# Antibody substitutions against ABC-three component system middle component 6

The binder covered a largely helical surface on ABC-three component system middle component 6 from Staphylococcaceae, where acidic and basic side chains lay among asparagines and aromatic rings. All structures and binding outcomes described here were computational predictions, with no experimental measurement behind them.

Target sequence, possibly one domain of the protein: MLIIDENSKPIDTIYYTAGCIMQCLKKESSESDEIYNTIRRNFNENLDFSTYLLALNFLFLIDKVMVDEKGILKCI

Starting antibody Fv: VH: QVQLKQSDAELVKPGASVKISCKASGYTFTDYFMHWVKQKPEQGLDWIGYIYPQTGSTKYNEKFKDKVTLTADKSSSTASMHLNSLTSEDSAVYFCKREPNRKDYWGQGTTLTVSS VL: DILMTQSHKFMSTSVGDRVSITCKASQDIDNFLAWYQQKPGRSPKVLIYSASSRHTGVPDRFTGSGSGTDFTLTISNVQSEDLTDYFCQQLDSNPLTFGVGTKLELK

Predicted structure:
């Protein structure tokens, strides 16, 4: 697992964040802000919202996540 | 300097509603989730839920879902908790708390007393 | 809901002693646990987050350990100001439940 800190490159932070998103979703499908809260709480307190959204968008683009009609994120 | 200033103690009658506020200063209000915690005398702590001021997103502990509504006003940097249909079981001290725990900060608490 | 059990509501100790407060989760919560201290009439404050990381300004005599389901807060060289209430909280899944607390008091 990548370990990040405030000196990490932006791309490594996005990949690490994407991994955290997938870990959360494999455990339980949930709303986007809940996953962001969980990542900030348990994995990376310094994660800003824009970086989180970039990581989430990356996962959408590579078809690893979907959103249902209720706004719940799920692993594909 | 970070501060979370909660509204003053409230004495209210059963069946009424009340709003408890938590005004943030010394940090960017929209960057942090705000959690609410209930503490009854001689009892533990109950997690009520959170609001994310950036988006207005909320999450509630199911046991408080029909009792509590959380809001946030970005312009005044104030998070608020509305409690409805008050009963004596709602008498407690209520805290706002900034998350995550590495950036932990708690309001001073607001005592709510529901009495006939 | 994840039940957090602190097996002792009260623990007696003496200044200078070493005491260990336990917290058990009803399911595996990895290291997603915090310990809080609360003095009478005051708000709680975090001592330990992520099971073992001390919050800024917390003295070295406070040590958190454990993972999975069994967690311990150890206070070495207990001071008089440490004779107060301690709570654990799981941060793995909603609702983010607390233990009922352990009151550390003078023997």
């Amino acid at each position: 697992m990548l370990i990040i800190d405030e000196n990490s490159k932006p791309i490594d932070t996005i990949y690490y964040t994407a991994g955290c998103i997938m870990q959360c979703l494999k455990k339980e499908s949930s709303e986007s802000d809940e996953i962001y809260n969980t990542i900030r709480r348990n994995f990376n307190e310094n994660l800003d919202f824009s970086t989180y959204l970039l990581a989430l968008n990356f996962l959408f683009l590579i078809d690893k996540v979907m959103v249902d009609e209720k706004g719940i994120l799920k692993c594909i | 300097q970070v501060q979370l200033k909660q509204s003053d103690a409230e004495l209210v009658k059963p069946g009424a509603s009340v709003k408890i506020s938590c005004k943030a200063s010394g940090y960017t209000f929209t960057d942090y989730f705000m959690h609410w915690v209930k503490q009854k005398p001689e009892q533990g702590l109950d997690w009520i839920g959170y609001i994310y001021p950036q988006t207005g997103s909320t999450k509630y502990n199911e046991k408080f879902k029909d009792k509590v509504t959380l809001t946030a006003d970005k312009s005044s940097s104030t998070a608020s908790m509305h409690l409805n249909s008050l009963t004596s079981e709602d008498s407690a001290v209520y805290f706002c708390k900034r998350e995550p725990n590495r950036k932990d900060y708690w309001g001073q608490g607001t005592t709510l007393t529901v009495s006939s | 809901d994840i039940l957090m059990t602190q097996s002792h509501k009260f623990m007696s100790t003496s200044v200078g002693d070493r005491v260990s407060i336990t917290c058990k989760a009803s399911q595996d919560i990895d290291n997603f646990l915090a310990w809080y201290q609360q003095k009478p009439g005051r708000s709680p404050k975090v001592l330990i987050y992520s099971a073992s990381s001390r919050h800024t300004g917390v003295p070295d005599r406070f040590t958190g350990s454990g993972s999975g389901t069994d967690f311990t807060l150890t206070i070495s060289n207990v001071q008089s100001e440490d004779l107060t209430d301690y709570f654990c909280q799981q941060l793995d899944s909603n609702p983010l439940t607390f233990g009922v607390g352990t009151k550390l008091e003078l023997k």

Numbering is sequential along each chain. Binder residues are labelled VH or VL, and all others belong to the target.

Initially, VH CDR-H1 and CDR-H2 lay over target Asp33, Glu34, Tyr36, Asn37, Arg40 and Phe49, while CDR-H3 reached Glu45. VL contacted Lys27, Glu34, Arg41, Asn42 and Phe43. Each design was made from, and compared with, the best so far, called the parent.

## 1. VH Tyr50→Arg and VL Leu91→Tyr

VH Tyr50→Arg with VL Leu91→Tyr ranked far lower than the parent, and no reliable pose emerged. VH Tyr50 in CDR-H2 had hydrogen-bonded to Glu34. VL Leu91 in CDR-L3 had packed against Arg41, with backbone hydrogen bonds to Arg41 and Asn42. A bulky tyrosine may have crowded that site, but the substitutions were not tested separately.

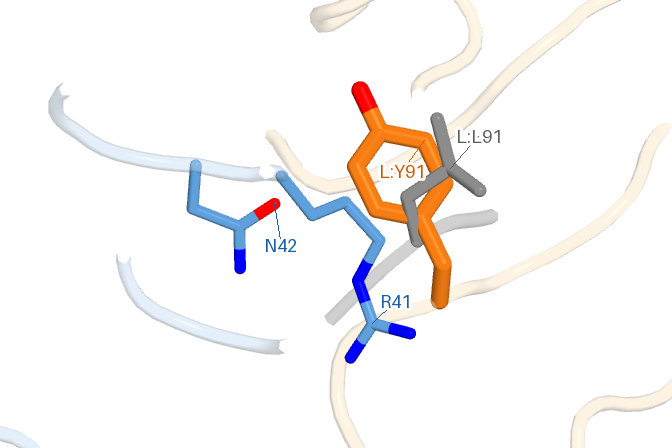
VL Leu91→Tyr beside Arg41 and Asn42, with the old side chain gray, the new one orange and target residues blue. In every panel, a dashed line is a polar contact in that particular model; the text goes by what most predictions agree on, which may be fewer bonds.

## 2. VH Tyr52→Leu and VL Leu91→Phe

Combining VH Tyr52→Leu with VL Leu91→Phe gave a poorer predicted binder. In CDR-H2, leucine only grazed the target where tyrosine had rested against Tyr36 and Phe49. VL Phe91 kept the backbone bond to Asn42 and packed there, but lost Arg41. The pose shifted, and VH Thr55 let go of Asp33. New packing by VH Phe33 and VH Tyr50 apparently did not compensate.

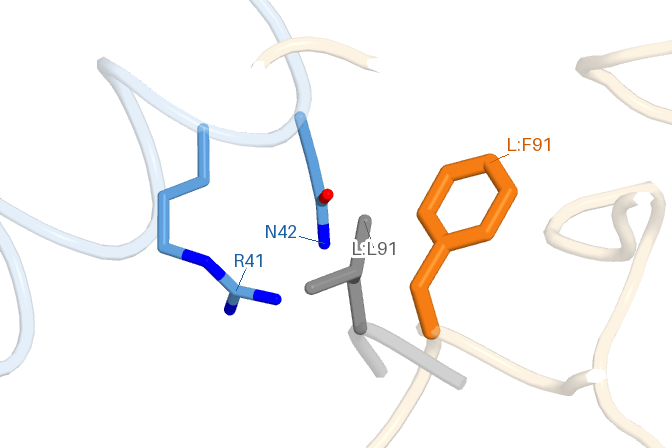
VL Leu91→Phe with target Arg41 and Asn42.

## 3. VH Tyr50→His and VL Leu96→Val

With VH Tyr50→His and VL Leu96→Val, the modelled interaction got weaker. Histidine preserved the hydrogen bond to Glu34, but the shorter valine in CDR-L3 hardly reached Arg41, against which leucine had packed. The salt bridge from VH Arg102 to Glu45 also disappeared. Looser packing around Arg41 was a plausible contributor.

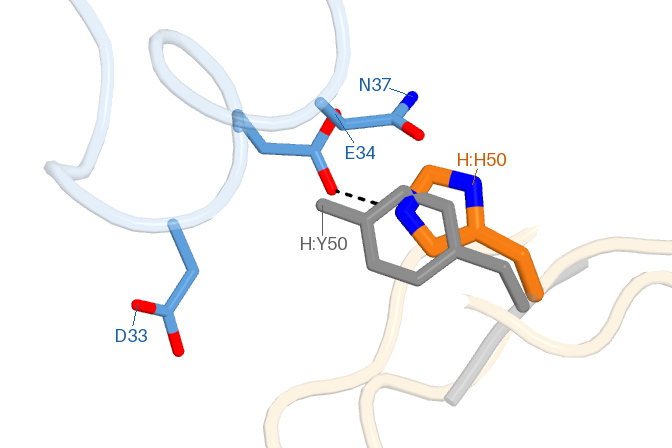
VH Tyr50→His near target Asp33, Glu34 and Asn37.

## 4. VH Glu99→Asn and VH Arg102→Lys

The predicted effect of VH Glu99→Asn and VH Arg102→Lys, both in CDR-H3, was strongly negative, leaving the pose uncertain. VH Glu99 had lain at the margin of Asn37 and Arg41, and VH Arg102 had packed and formed a salt bridge with Glu45. Asparagine removed a negative charge near a target arginine, while lysine kept the positive charge without arginine's broad bonding group. Either could have mattered.

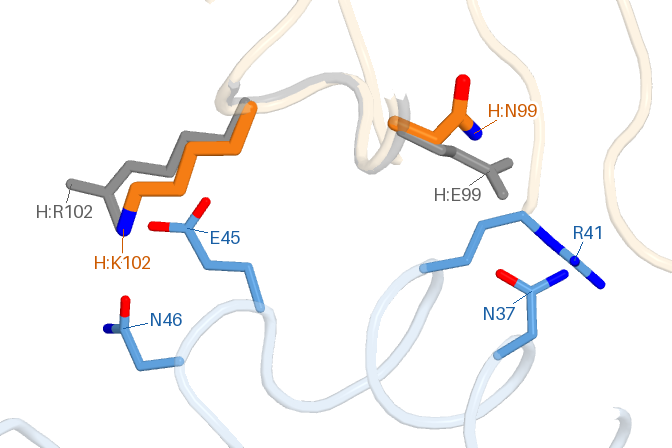
VH Glu99→Asn and VH Arg102→Lys laid onto the parent's pose, with target Asn37, Arg41, Glu45 and Asn46.

## 5. VH Tyr52→Ser and VL Phe32→Asp

VH Tyr52→Ser plus VL Phe32→Asp produced a much poorer predicted binder that could not be placed with confidence. VH Tyr52 had covered Tyr36 and Phe49, and VL Phe32 in CDR-L1 had covered Asn42 and Phe43. Small polar side chains probably could not replace the surface these rings offered the target's aromatics.

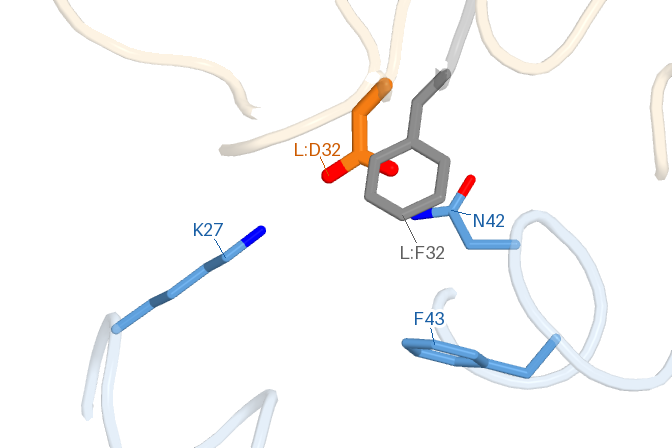
VL Phe32→Asp beside target Lys27, Asn42 and Phe43.

## 6. VH Phe33→Ile and VH Glu99→Asn

The design carrying VH Phe33→Ile and VH Glu99→Asn ranked far lower and had no dependable pose. VH Phe33 in CDR-H1 had lain against Tyr36 and Asn37, a fit that branched isoleucine may not have matched. VH Glu99→Asn had now appeared in two large losses, so it was also suspect despite the glutamate's marginal contacts.

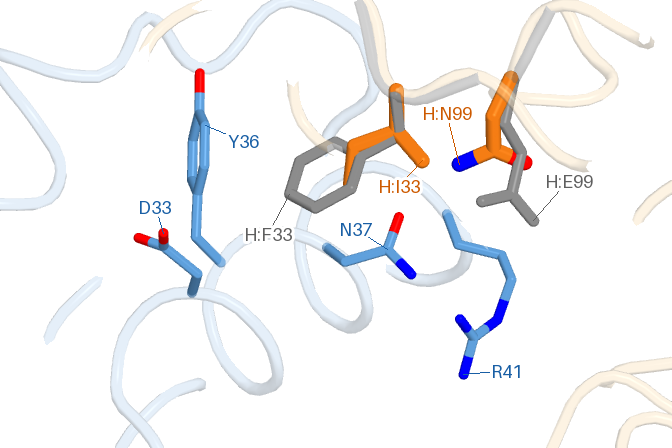
VH Phe33→Ile and VH Glu99→Asn on the parent's pose, with target Asp33, Tyr36, Asn37 and Arg41.

## 7. VH Lys59→Tyr and VL Asn94→Lys

After VH Lys59→Tyr and VL Asn94→Lys, the modelled interaction was far weaker and the pose unresolved. Both positions faced Glu34: VH Lys59 brushed it from CDR-H2, and VL Asn94 hydrogen-bonded to it from CDR-L3. Moving the positive charge between them might have suited a glutamate, but the larger side chains may not have fitted.

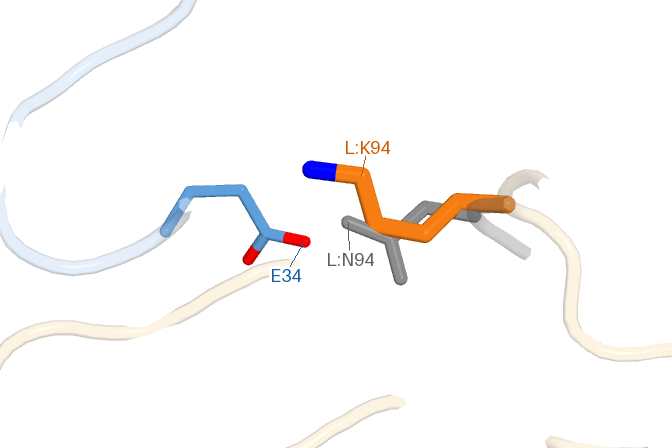
VL Asn94→Lys next to target Glu34.

## 8. VL Asp92→Phe and VL Asn94→Arg

VL Asp92→Phe and VL Asn94→Arg, both in CDR-L3, had a large negative predicted effect and yielded no trustworthy pose. Phenylalanine could not replace the aspartate's salt bridge to Lys27. Arginine, like lysine before it, may have been too long for the place where asparagine had bonded to Glu34.

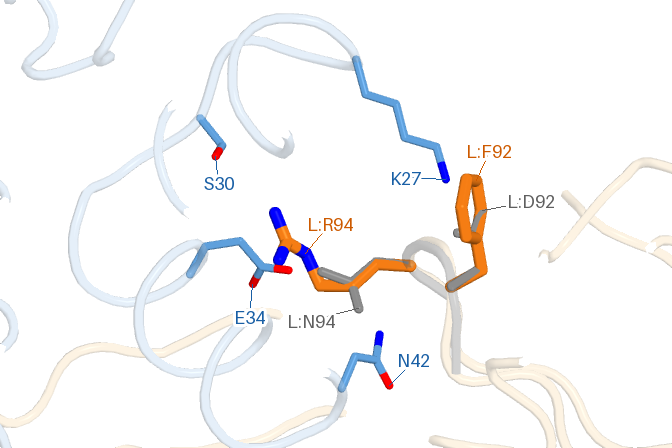
VL Asp92→Phe and VL Asn94→Arg on the parent's pose, with target Lys27, Ser30, Glu34 and Asn42.

## 9. VH Lys103→His

VH Lys103→His ranked higher and became the parent. At this CDR-H3 position, lysine had only skimmed Glu45, whereas histidine packed against it. A compact ring apparently served better than a flexible chain whose charge had formed no salt bridge.

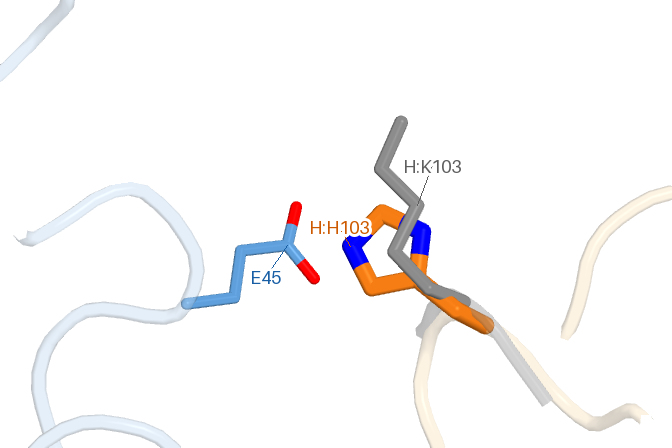
VH Lys103→His beside target Glu45.

## 10. VH Tyr32→Trp

VH Tyr32→Trp left predicted binding about the same and was not retained. The larger ring in CDR-H1 packed against Arg40, which tyrosine had scarcely reached. Aromatic rings often pair well with arginine, but this added contact brought no evident benefit.

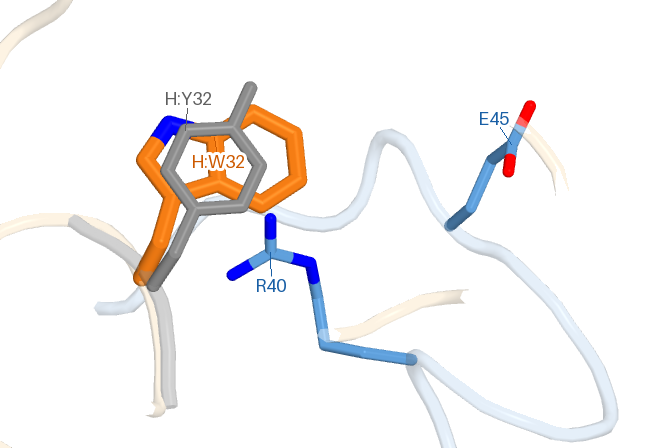
VH Tyr32→Trp with target Arg40 and Glu45.

## 11. VH Tyr52→Pro and VL Asn94→Asp

VH Tyr52→Pro together with VL Asn94→Asp weakened the modelled interaction. Proline kept none of tyrosine's packing against Asp33, Tyr36 and Phe49. Aspartate replaced a hydrogen bond to Glu34 with a nearby like charge, which was probably repulsive. The pose shifted, and VH Tyr50 exchanged its bond with Glu34 for one with Asn37.

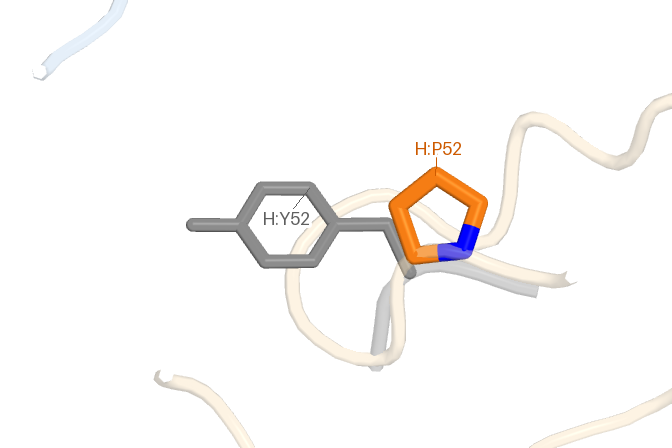
VH Tyr52→Pro, with the parent laid onto the new pose and no target residue close enough to draw.

## 12. VH Tyr50→Arg and VH Tyr52→Arg

VH Tyr50→Arg and VH Tyr52→Arg ranked about level with the parent, which was kept. VH Arg50 turned the hydrogen bond to Glu34 into a salt bridge. VH Arg52 retained the packing against Asp33, Tyr36 and Phe49 and added a salt bridge to Asp33. Long, flat-ended arginines thus seemed able to stand in for tyrosines at this acidic patch. Their tolerance pointed toward VL Leu91→Tyr as the problem in design 1, although the backgrounds differed.

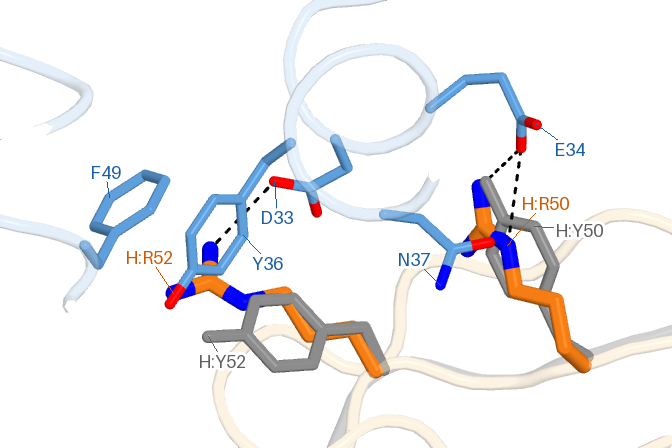
VH Tyr50→Arg and VH Tyr52→Arg with target Asp33, Glu34, Tyr36, Asn37 and Phe49.

## 13. VH Gln54→Arg and VH Asn101→Arg

VH Gln54→Arg with VH Asn101→Arg was a better predicted binder, and both were carried forward. Neither original residue had made a lasting contact. VH Arg54 in CDR-H2 now packed against Phe49. VH Arg101 in CDR-H3 hydrogen-bonded to the backbone of Arg41 and Asn42, packed against Asn42 and Glu45, and formed a salt bridge with Glu45. Greater reach probably helped, though neither substitution could be credited alone.

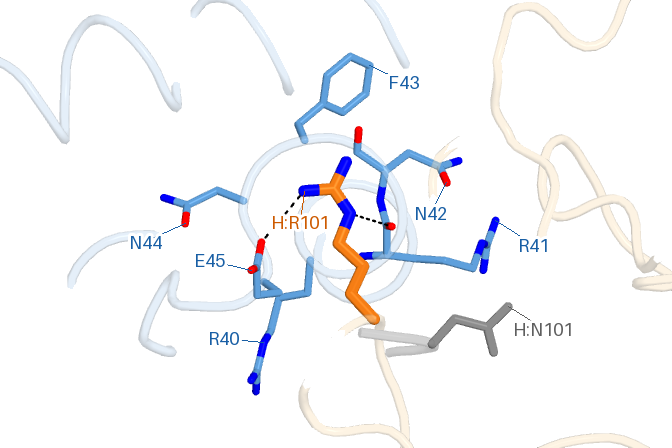
VH Asn101→Arg beside the target stretch from Arg40 to Glu45.

## 14. VH Pro100→Gly and VL Phe32→His

The predicted effect of VH Pro100→Gly and VL Phe32→His was negative. Glycine lost proline's packing against Arg40, Arg41 and Glu45, and may have loosened CDR-H3, since neighbouring VH Arg101 lost its bonds to the target backbone. The smaller, more polar histidine kept Asn42 but no longer covered Phe43.

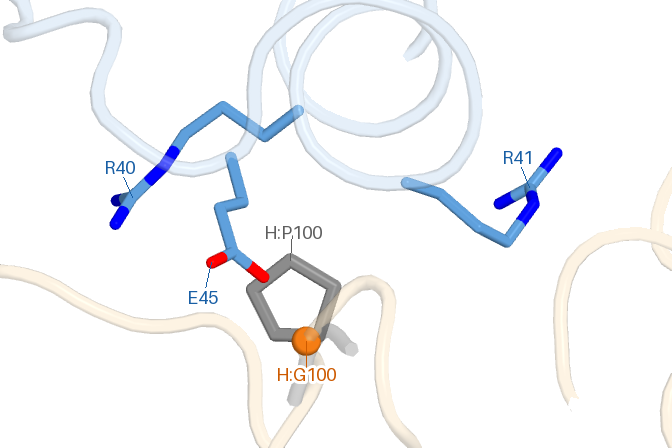
VH Pro100→Gly with target Arg40, Arg41 and Glu45.

## 15. VH Arg101→Phe and VL Asp92→Glu

With VH Arg101→Phe and VL Asp92→Glu, the modelled interaction got stronger, and this design became the parent. Phenylalanine made no persistent contact, giving up all of arginine's. VL Glu92 kept the salt bridge to Lys27 and added a backbone hydrogen bond to Arg41.

Nearby, VH Glu99 gained a salt bridge to Arg40 and VH His103 a hydrogen bond to Glu45, while VH Asp31 lost its bond to Arg40 and VH Pro100 its packing against Arg40 and Arg41. The rearrangement may have been favourable overall, but the contacts did not clearly explain the gain.

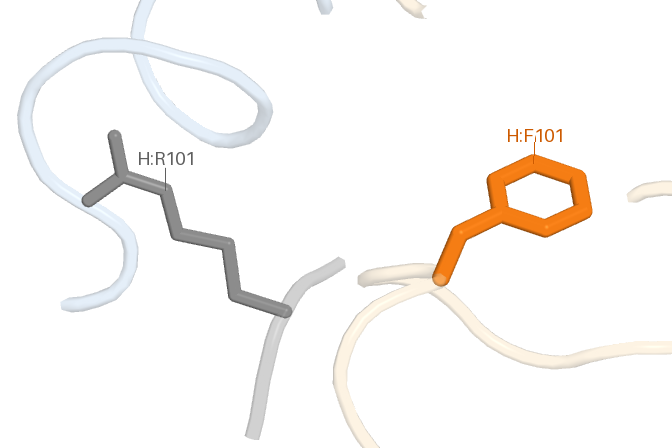
VH Arg101→Phe, with the parent laid onto the new pose and no target residue within drawing range.

## 16. VL Leu91→Gly

VL Leu91→Gly ranked lower. The backbone hydrogen bonds to Arg41 and Asn42 survived, but packing against Arg41 was lost, as was the bond from VL Glu92 to that residue. The leucine side chain therefore appeared to matter in itself. Together with the aromatic variants, this suggested a preference for a medium-sized aliphatic residue.

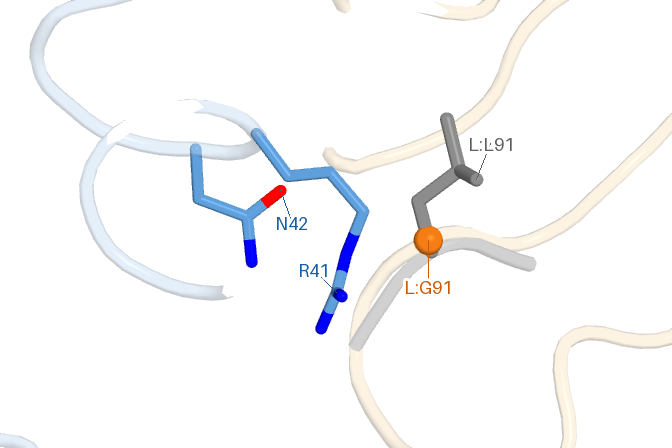
VL Leu91→Gly beside target Arg41 and Asn42.

## 17. VH Phe33→Gln and VH Arg54→Trp

VH Phe33→Gln and VH Arg54→Trp made a far poorer predicted binder. Glutamine packed against and hydrogen-bonded to Asn37, but lacked the ring's contacts with Asp33 and Tyr36. Tryptophan did not hold arginine's contact with Phe49. VH Tyr52 also came away from Tyr36 and Phe49, suggesting that these neighbouring contacts depended on one another.

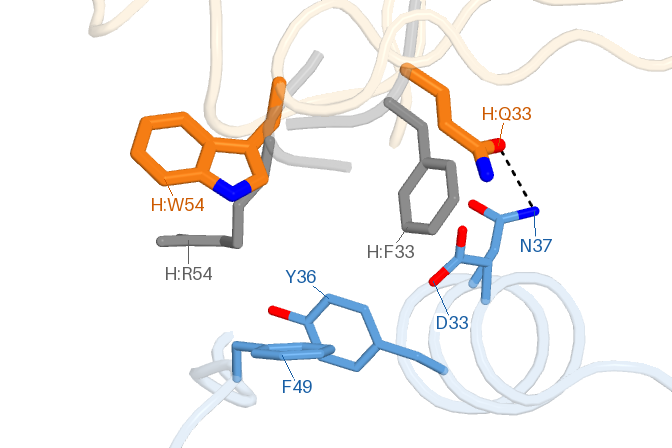
VH Phe33→Gln and VH Arg54→Trp with target Asp33, Tyr36, Asn37 and Phe49.

## 18. VH Tyr50→Thr

VH Tyr50→Thr greatly weakened the modelled interaction. Tyrosine had bonded to Glu34 and packed against Asn37, whereas threonine only grazed Asn37. VH Lys59 also lost its packing against Glu34. Threonine retained a hydroxyl but was probably too short, since histidine and arginine had both reached the glutamate.

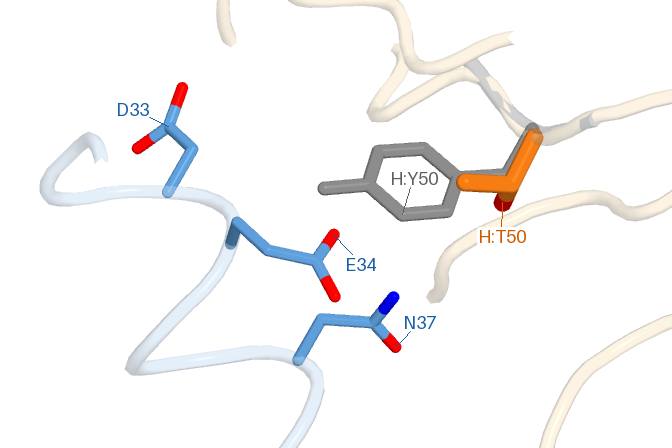
VH Tyr50→Thr near target Asp33, Glu34 and Asn37.

## Final design and target preferences

Design 15 was the best overall, ranking far higher than the start with a confidently predicted interface. It differed from the start by VH Gln54→Arg, VH Asn101→Phe, VH Lys103→His and VL Asp92→Glu.

Final sequence: VH: QVQLKQSDAELVKPGASVKISCKASGYTFTDYFMHWVKQKPEQGLDWIGYIYPRTGSTKYNEKFKDKVTLTADKSSSTASMHLNSLTSEDSAVYFCKREPFRHDYWGQGTTLTVSS VL: DILMTQSHKFMSTSVGDRVSITCKASQDIDNFLAWYQQKPGRSPKVLIYSASSRHTGVPDRFTGSGSGTDFTLTISNVQSEDLTDYFCQQLESNPLTFGVGTKLELK

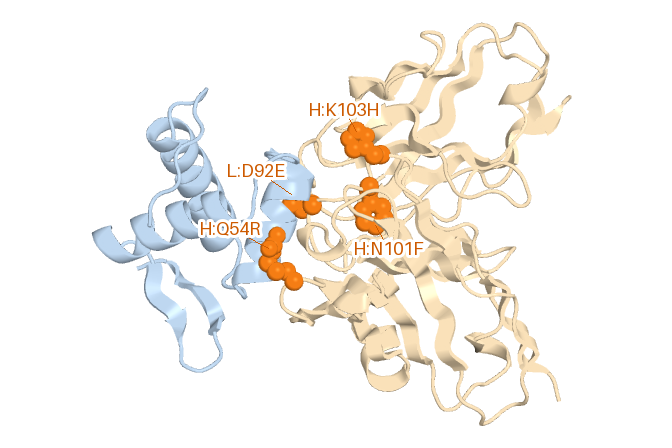
The final complex, with the target pale blue, the binder pale orange and side chains that differ from the start as orange spheres.

The clearest preferences came from single substitutions. The predictions favored a side chain at VH 50 long enough to bond with Glu34, leucine at VL 91 against Arg41, and histidine over lysine at VH 103 beside Glu45.

Paired substitutions suggested that the surface around Tyr36 and Phe49 needed broad coverage from VH Phe33, tyrosine or arginine at VH 52, and VH Arg54. They also favored VL Phe32 against Phe43, VL Leu96 against Arg41, VH Pro100 in CDR-H3 and a small neutral hydrogen-bond donor at VL 94. Charged target residues were best met by opposite charges that fitted: an acid at VL 92 for Lys27, VH Glu99 for Arg40 and VH Arg102 for Glu45.

The predictions disfavored designs that shortened the packing side chains, put an aromatic ring at VL 91, or placed either charge at VL 94. Extra contacts or salt bridges alone did not guarantee stronger predicted binding.